# Refining an antibody Fv against histone H1

Target, histone H1 from the Bacteroidota/Chlorobiota group (possibly one domain): MKKSEIELNRYQELLQMVKSFETNFINFYKKGNKSAGVKLRKNMQTIRAYAKSIRFEVQDIRKNKVGIKTKKKNKGQISIFQ

Starting antibody Fv: VH: QVQLQQSDAELVKPGASVKISCKASGYSFRVLNIHWAKQKPEQGLEWIGYIIIVVDWPKYNEKFKGKATLTADKSSSTAYMQLNSLTSEDSAVYFCKRDRYDHWGQGTTLTVSS VL: DIQMTQSPASLSVSVGETVTITCRASENIEGLLAWYQQKQGKSPQLLVYAADDLADGVPSRFSGSGSGTQYSLKINSLQSEDFGSYYCQHSYTTSRTFGGGTRLEIK

Predicted starting complex, target first:
Amino acid sequence: MKKSEIELNRYQELLQMVKSFETNFINFYKKGNKSAGVKLRKNMQTIRAYAKSIRFEVQDIRKNKVGIKTKKKNKGQISIFQ
Amino acid sequence: QVQLQQSDAELVKPGASVKISCKASGYSFRVLNIHWAKQKPEQGLEWIGYIIIVVDWPKYNEKFKGKATLTADKSSSTAYMQLNSLTSEDSAVYFCKRDRYDHWGQGTTLTVSS
Amino acid sequence: DIQMTQSPASLSVSVGETVTITCRASENIEGLLAWYQQKQGKSPQLLVYAADDLADGVPSRFSGSGSGTQYSLKINSLQSEDFGSYYCQHSYTTSRTFGGGTRLEIK
């Protein structure tokens, strides 16, 4: 990803998102707070939706790299990530 | 063909709120995030935060928590930044920027004056 | 947050000179650093990403280098269109702080 400013950004975004849910986990599983369960299910829907978006992004990046690779002639190998 | 079109310049009084928009076109809005930056006259760029568009999930620079609120509308491909309790320190140009690629909005000038 | 210390804050130089701008990160950022150029009244434009990769269309007189906590932008044989402001920004975490900037002025 030579034009990308961030290669690990999606990982860090997901990590921070999950960390932000910690209070809801504690309130539901340890303290029995019923409304925290509703919030937790919403938190999981958020992760699911963003994970789907990331899957699309990865697929698009992969298609572009495969297309570039298959059209290269025998001019010496260039990075397959170009 | 990729464009981030920001709303027009604003002149507002202290204590008011303003909502700046950033409309995206020419790419899939749902797979990328929008970042916001502030630039006071003759000063540097300051990162405000970003929003994950598809899930309307913001993250803020601690300095801007309570000052800025980031939202998005997927149906109109528009990100928003609201600034509250305006003072002269909020007078600046505000930019939106697409995640991962070098595409910036044109900037929105905010002038807070009595 | 990772602090980015950029120097110098300003520089007055002549066309044809070579300049070096530095950025120091408070923590190792693994080469995830970009350089931007900003002309007065305009949006920033990417020059370098991943510490040393030139963005498309950027003249070869620009080069980036560095690793770990220390990074540099070098401009060889300065041209009149190179005057403006320069900023580094890390992308190692989701809190993408900028350096303080460098204003490059014609002498």
């Amino acid at each position: 990803m030579k034009k990308s400013e961030i290669e690990l950004n999606r990982y860090q975004e997901l990590l921070q998102m999950v960390k932000s849910f910690e209070t809801n986990f504690i309130n539901f599983y340890k303290k029995g707070n019923k409304s925290a369960g509703v919030k937790l299910r919403k938190n999981m829907q958020t992760i699911r939706a963003y994970a789907k978006s990331i899957r699309f992004e990865v697929q698009d990046i992969r298609k572009n790299k495969v297309g570039i690779k298959t059209k290269k002639k025998n001019k010496g190998q260039i990075s397959i990530f170009q | 063909q990729v464009q981030l079109q920001q709303s027009d310049a604003e002149l507002v009084k202290p204590g008011a709120s303003v909502k700046i928009s950033c409309k995206a076109s020419g790419y899939s809005f749902r797979v990328l995030n929008i970042h916001w930056a502030k630039q006071k006259p003759e000063q540097g760029l300051e990162w405000i935060g970003y929003i994950i568009i598809v899930v309307d999930w913001p993250k803020y620079n601690e300095k801007f928590k309570g000052k800025a609120t980031l939202t998005a509308d997927k149906s109109s491909s528009t990100a928003y930044m609201q600034l509250n309790s305006l003072t002269s320190e909020d007078s600046a140009v505000y930019f939106c920027k697409r995640d991962r690629y070098d595409h910036w909005g044109q900037g929105t000038t905010l002038t807070v004056s009595s | 947050d990772i602090q980015m210390t950029q120097s110098p804050a300003s520089l007055s130089v002549s066309v044809g000179e070579t300049v070096t701008i530095t950025c120091r990160a408070s923590e190792n950022i693994e080469g995830l650093l970009a350089w931007y150029q900003q002309k007065q009244g305009k949006s920033p434009q990417l020059l370098v990403y991943a510490a040393d990769d030139l963005a498309d269309g950027v003249p070869s007189r620009f080069s980036g280098s560095g690793s770990g906590t220390q990074y540099s932008l070098k401009i060889n044989s300065l041209q009149s269109e190179d005057f403006g402001s320069y900023y580094c920004q890390h992308s190692y975490t989701t809190s993408r702080t900028f350096g303080g900037g460098t204003r490059l002025e014609i002498k």

Binder residues carry H: or L: for the heavy or light chain and are numbered sequentially along each chain; target residues have no prefix. Every structure and binding effect described here comes from computation, not measurement.

The site is mostly helical. CDR-H2 covers a largely nonpolar patch that includes M17, T46 and Y50, while CDR-H3 forms salt bridges with R10 and E57. CDR-L3 meets the polar residues N9, Q12 and E13. Each trial is compared with the working design, the best sequence so far.

Trial 1. The change L:Y49T replaces a framework tyrosine that has no stable contact with the target. Computed binding stays about level, and the tyrosine is kept. The pose shifts, with the threonine hydrogen-bonding to the backbone of E5 and E7, but these bonds bring no evident net gain.

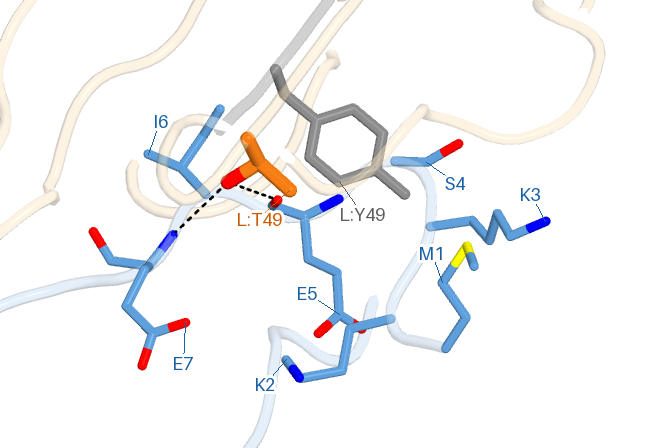
L:Y49T and target residues M1 to E7, with the old side chain gray, the new one orange and the target blue. Here and below, any dashes link polar atoms that lie close in one sampled model; only those that persist from model to model count as bonds in the text.

Trial 2. H:Y50F/H:I52S/L:Y49V alters the same framework position and two CDR-H2 residues: H:Y50 rests against E13, and H:I52 against the target's Y50. The predicted effect is negative, and the set is dropped. No reliable pose emerges, and this trial alone cannot separate the three changes.

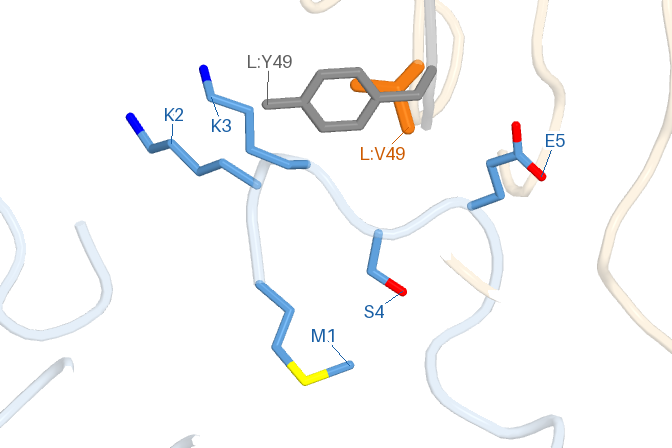
L:Y49V, overlaid on the earlier pose, with target residues M1 to E5.

Trial 3. H:L32F enlarges a CDR-H1 leucine that only grazes R10 and E57. The variant is comparable by the score, so leucine stays. The phenylalanine finds no lasting contact. In a shifted pose, H:N33 loses its hydrogen bonds to E13 and Y50 while the CDR-L3 backbone gains others to N9 and Q12, perhaps an even exchange.

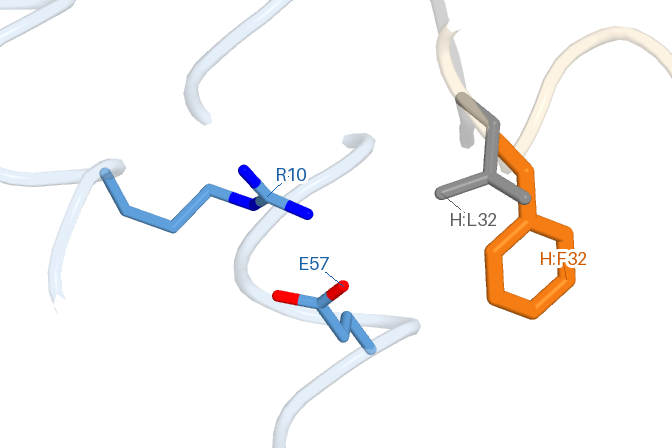
H:L32F with target residues R10 and E57.

Trial 4. H:Y50F, now alone, removes the hydroxyl from the ring lying against E13. The change is computed to be favorable and enters the working design. The ring still meets E13, and a shift brings H:V55 against Y50, H:K59 against Q16 and L:R96 into a hydrogen bond with the E7 backbone. Losing the hydroxyl may let the surrounding interface settle more closely.

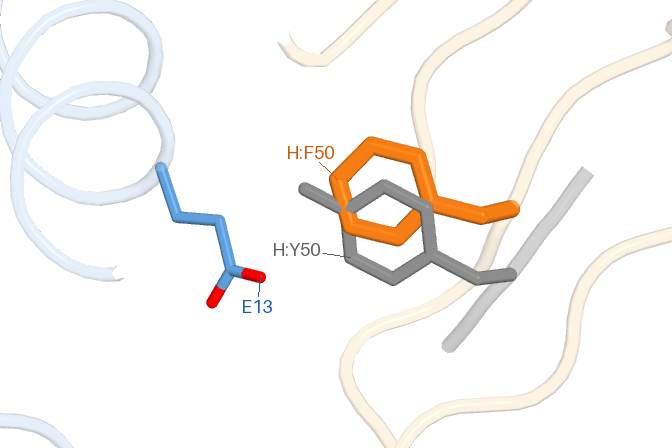
H:Y50F with target residue E13.

Trial 5. H:N33E puts an acid in place of the CDR-H1 amide that hydrogen-bonds to E13. Computed binding goes down sharply, and asparagine is retained. The glutamate forms a salt bridge with R10 but lies close to E13, and several light-chain contacts disappear as the pose moves. Trading a hydrogen bond for charge repulsion probably outweighs the new bridge.

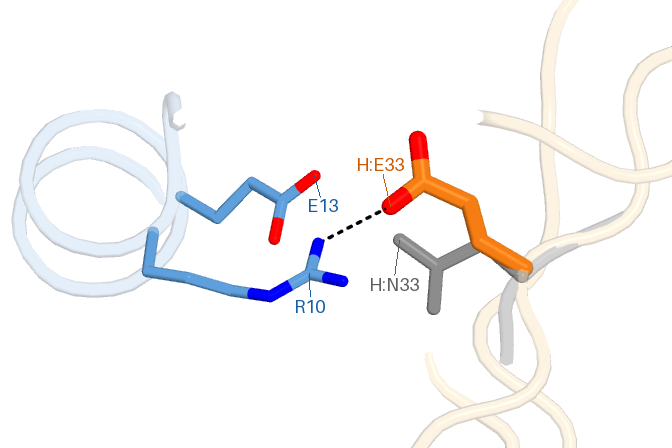
H:N33E with target residues R10 and E13, the old binder overlaid on the new pose.

Trial 6. H:D99R/L:Y92R introduces two arginines. In CDR-H3, H:D99 touches L8 and pairs with R10, close to E13; in CDR-L3, L:Y92 makes a backbone hydrogen bond to N9. The pair is predicted to diminish binding greatly and is discarded. In a rearranged interface, H:R99 bridges to E7 and E57 but sits beside the positive R10, while L:R92 merely brushes Q12. Charge reversal next to R10 is a plausible cause, though it is not tested alone.

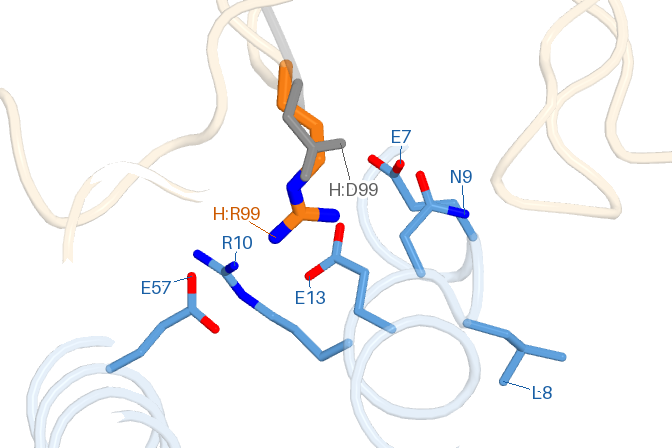
H:D99R with target residues E7 to R10, E13 and E57.

Trial 7. H:I52S swaps the isoleucine lying against the target's Y50 for a small polar residue. The result is far inferior by the score, and isoleucine stays. The complex cannot be modelled with confidence, but this single change suggests that Y50 needs a substantial nonpolar partner. The same loss may have contributed in trial 2.

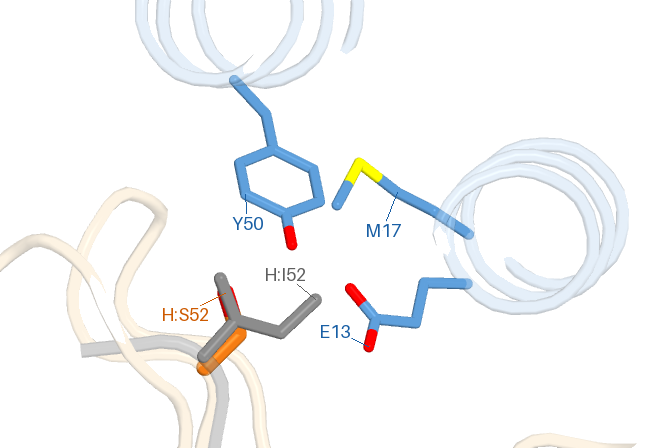
H:I52S, overlaid on the earlier pose, with target residues E13, M17 and Y50.

Trial 8. H:D99E/L:D53E lengthens two acids, the first paired with R10 and the second, in CDR-L2, with K3. Computed binding goes up, and both changes are carried forward. H:E99 keeps the L8 contact and R10 bridge, still near E13, whereas L:E53 lets go of K3. The pose adjusts so that H:I52 reaches E13 and H:R100 hydrogen-bonds to S4. The longer acid may hold R10 while allowing a better fit, although either change could be responsible.

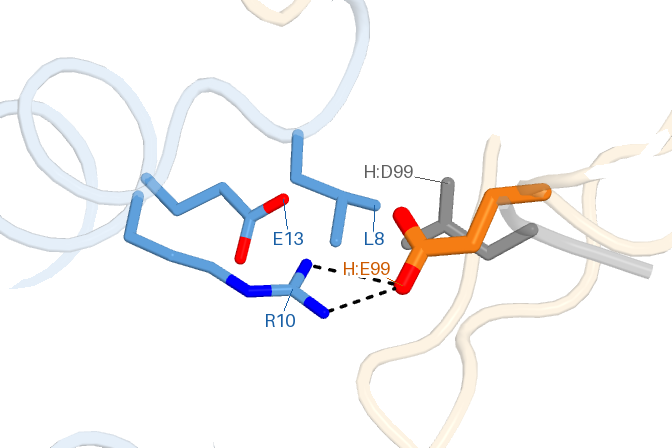
H:D99E with target residues L8, R10 and E13.

Trial 9. L:A34F adds a ring at a CDR-L1 position with no persistent target contact. The predicted effect is roughly neutral, leaving the working design as it is. The phenylalanine lies against E7 and the L:S91 backbone bonds to N9, but L:T94 leaves Q16. These gains and losses may cancel.

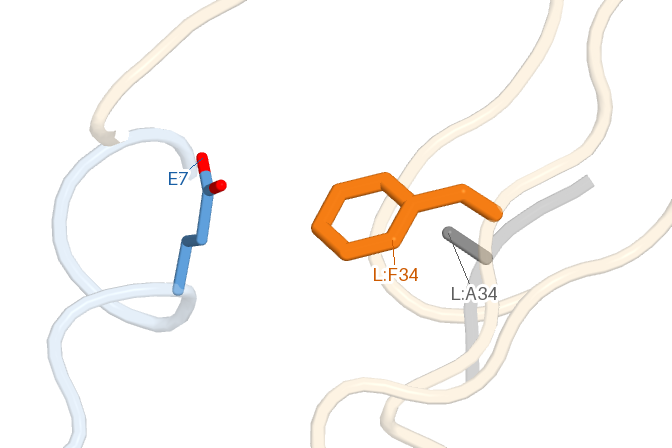
L:A34F with target residue E7.

Trial 10. H:Y27H/H:S28P alters two CDR-H1 residues, of which only H:S28 touches the target, lightly at I80. The combination is computed to be unfavorable and is set aside. Neither new residue engages the target. As the pose shifts, H:R30 gains a salt bridge with D60, but H:V54 loses S53 and H:R100 loses S4. An altered loop shape could account for this indirect effect.

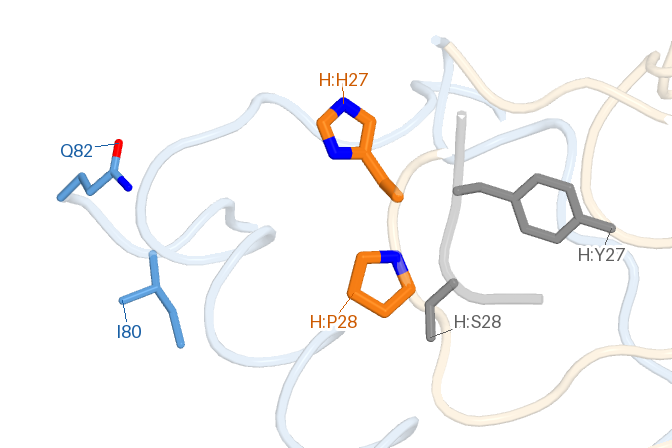
H:Y27H/H:S28P with target residues I80 and Q82.

Trial 11. H:E99Y/L:S91Y/L:R96F places three aromatic rings in the CDR3 loops. Beforehand, H:E99 pairs with R10, L:S91 skims E7 and N9, and L:R96 bonds to the E7 backbone. The predicted effect is strongly negative, and none is kept. With no dependable pose, the reason is uncertain, but bulky rings may suit this polar stretch poorly.

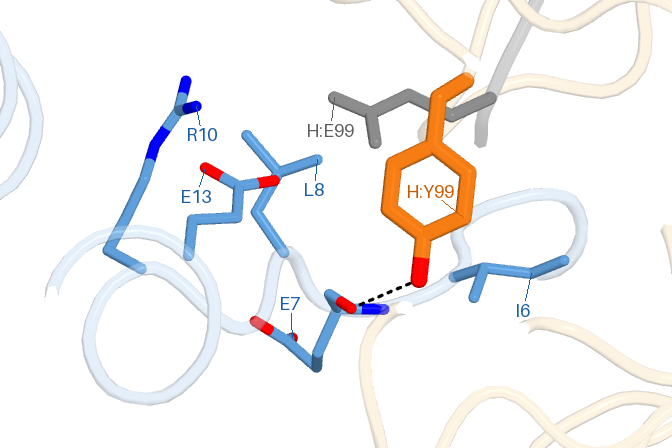
H:E99Y with target residues I6, E7, L8, R10 and E13.

Trial 12. H:L32Q gives a polar side chain to a position whose leucine now rests on F81. This is predicted to diminish binding, so leucine remains. The glutamine has no stable partner, and the shifted pose loses hydrogen bonds from H:W57 to S20 and from H:R100 to S4. Phenylalanine also lacks contact in trial 3, without penalty, so nonpolar character may matter here for supporting the loop.

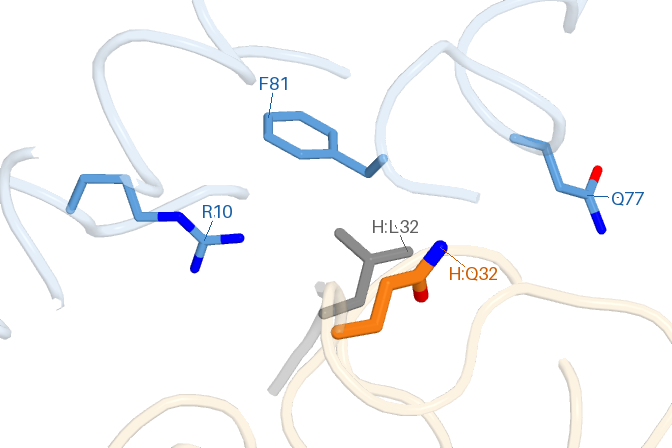
H:L32Q with target residues R10, Q77 and F81.

Trial 13. H:S28N/L:T93S exchanges small polar residues that lightly touch I80 and Q12, respectively. Computed binding is essentially unchanged, and neither is adopted. H:N28 makes no consistent contact, and L:S93 only grazes N9 and Q12, as might be expected of peripheral positions.

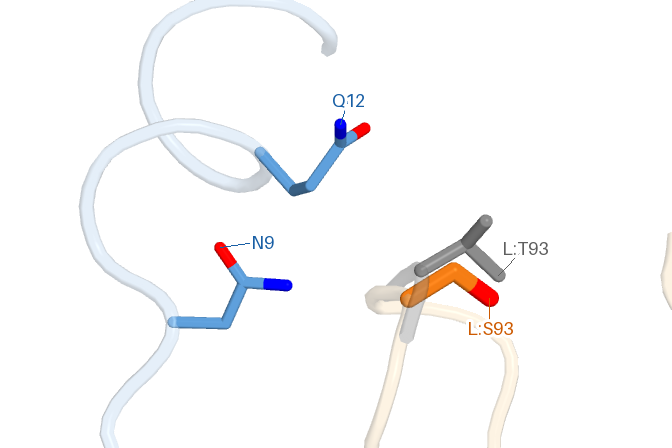
L:T93S with target residues N9 and Q12.

Trial 14. H:Y27S/H:I52A/H:V54H alters one residue without a regular target partner and two that meet the target's Y50; H:I52 also touches E13, and H:V54 touches S53. The set is computed to be highly unfavorable and is dropped. No trustworthy pose is obtained. Loss of nonpolar cover over Y50 would agree with trial 7, though the three effects cannot be separated.

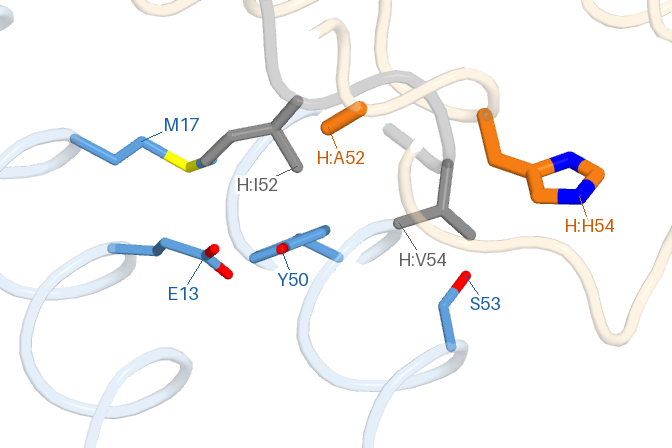
H:I52A/H:V54H with target residues E13, M17, Y50 and S53.

Trial 15. H:V31R/H:V55A/L:Y92E spans three loops. H:V31 lies against I80, H:V55 against T46, A49 and Y50, and the L:Y92 backbone bonds to N9. The combination is predicted to boost binding and becomes the working design. H:R31 rests on F56 and forms a salt bridge with D60, while H:A55 and L:E92 make only glancing contacts. H:W57 now reaches F21 and T46. The new bridge may help, as may room left for the tryptophan by alanine, but no change is tested separately.

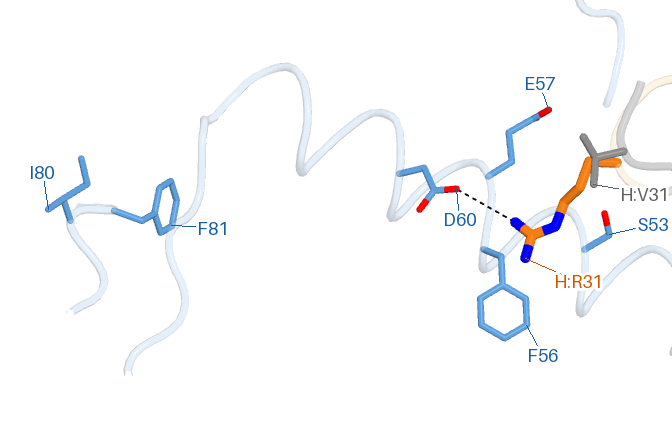
H:V31R with target residues S53, F56, E57, D60, I80 and F81.

Trial 16. L:R96N shortens a CDR-L3 arginine that now forms a salt bridge with E7 and hydrogen bonds to N9 and the E7 backbone. The variant is inferior by the score, and arginine is retained. Asparagine makes no lasting contact, presumably lacking the reach and charge, and new hydrogen bonds from L:E92 to N9 and L:T93 to E13 apparently do not compensate.

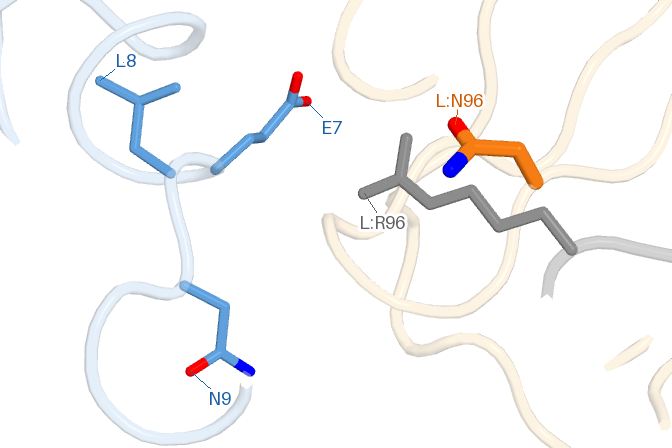
L:R96N with target residues E7, L8 and N9.

The best design overall comes from trial 15 and carries H:V31R/H:Y50F/H:V55A/H:D99E/L:D53E/L:Y92E. Its computed binding is far better than that of the starting Fv, and its interface is modelled with confidence.

Final design: VH: QVQLQQSDAELVKPGASVKISCKASGYSFRRLNIHWAKQKPEQGLEWIGFIIIVADWPKYNEKFKGKATLTADKSSSTAYMQLNSLTSEDSAVYFCKRERYDHWGQGTTLTVSS VL: DIQMTQSPASLSVSVGETVTITCRASENIEGLLAWYQQKQGKSPQLLVYAADELADGVPSRFSGSGSGTQYSLKINSLQSEDFGSYYCQHSETTSRTFGGGTRLEIK

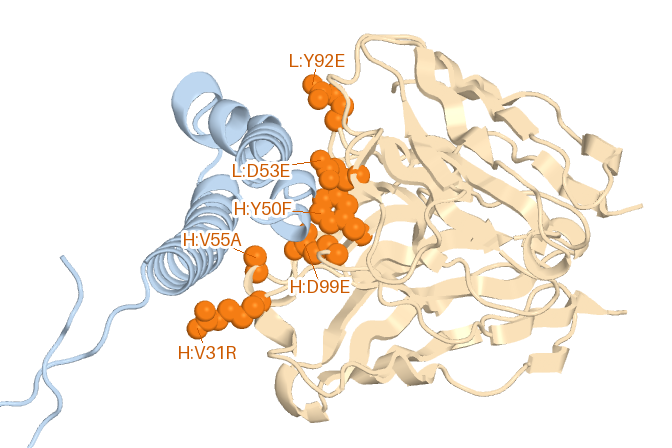
The final complex, with the target pale blue, the binder pale orange and side chains that differ from the start as orange spheres.

For this target, the predictions favor a nonpolar CDR-H2 surface surrounded by well-matched charges. H:I52 and H:V54 cover the target's Y50, with the clearest evidence for keeping hydrophobic bulk at H:I52. H:W57 spreads over Q16, M17, S20, F21 and T46, and H:F50 is preferred to tyrosine against E13.

Among the polar contacts, the predictions favor a neutral amide at H:N33 beside E13, an acid at H:E99 facing R10, and a long positive side chain at L:R96 reaching E7 and N9. H:R100 holds S4, E5 and E7, and H:R31 extends the interface to F56 and D60, although the support for H:R31 and H:E99 comes from combined changes. The changes to avoid are a small residue in place of H:I52, an acid in place of H:N33, glutamine in place of H:L32, and combinations that take away the acidic partner of R10.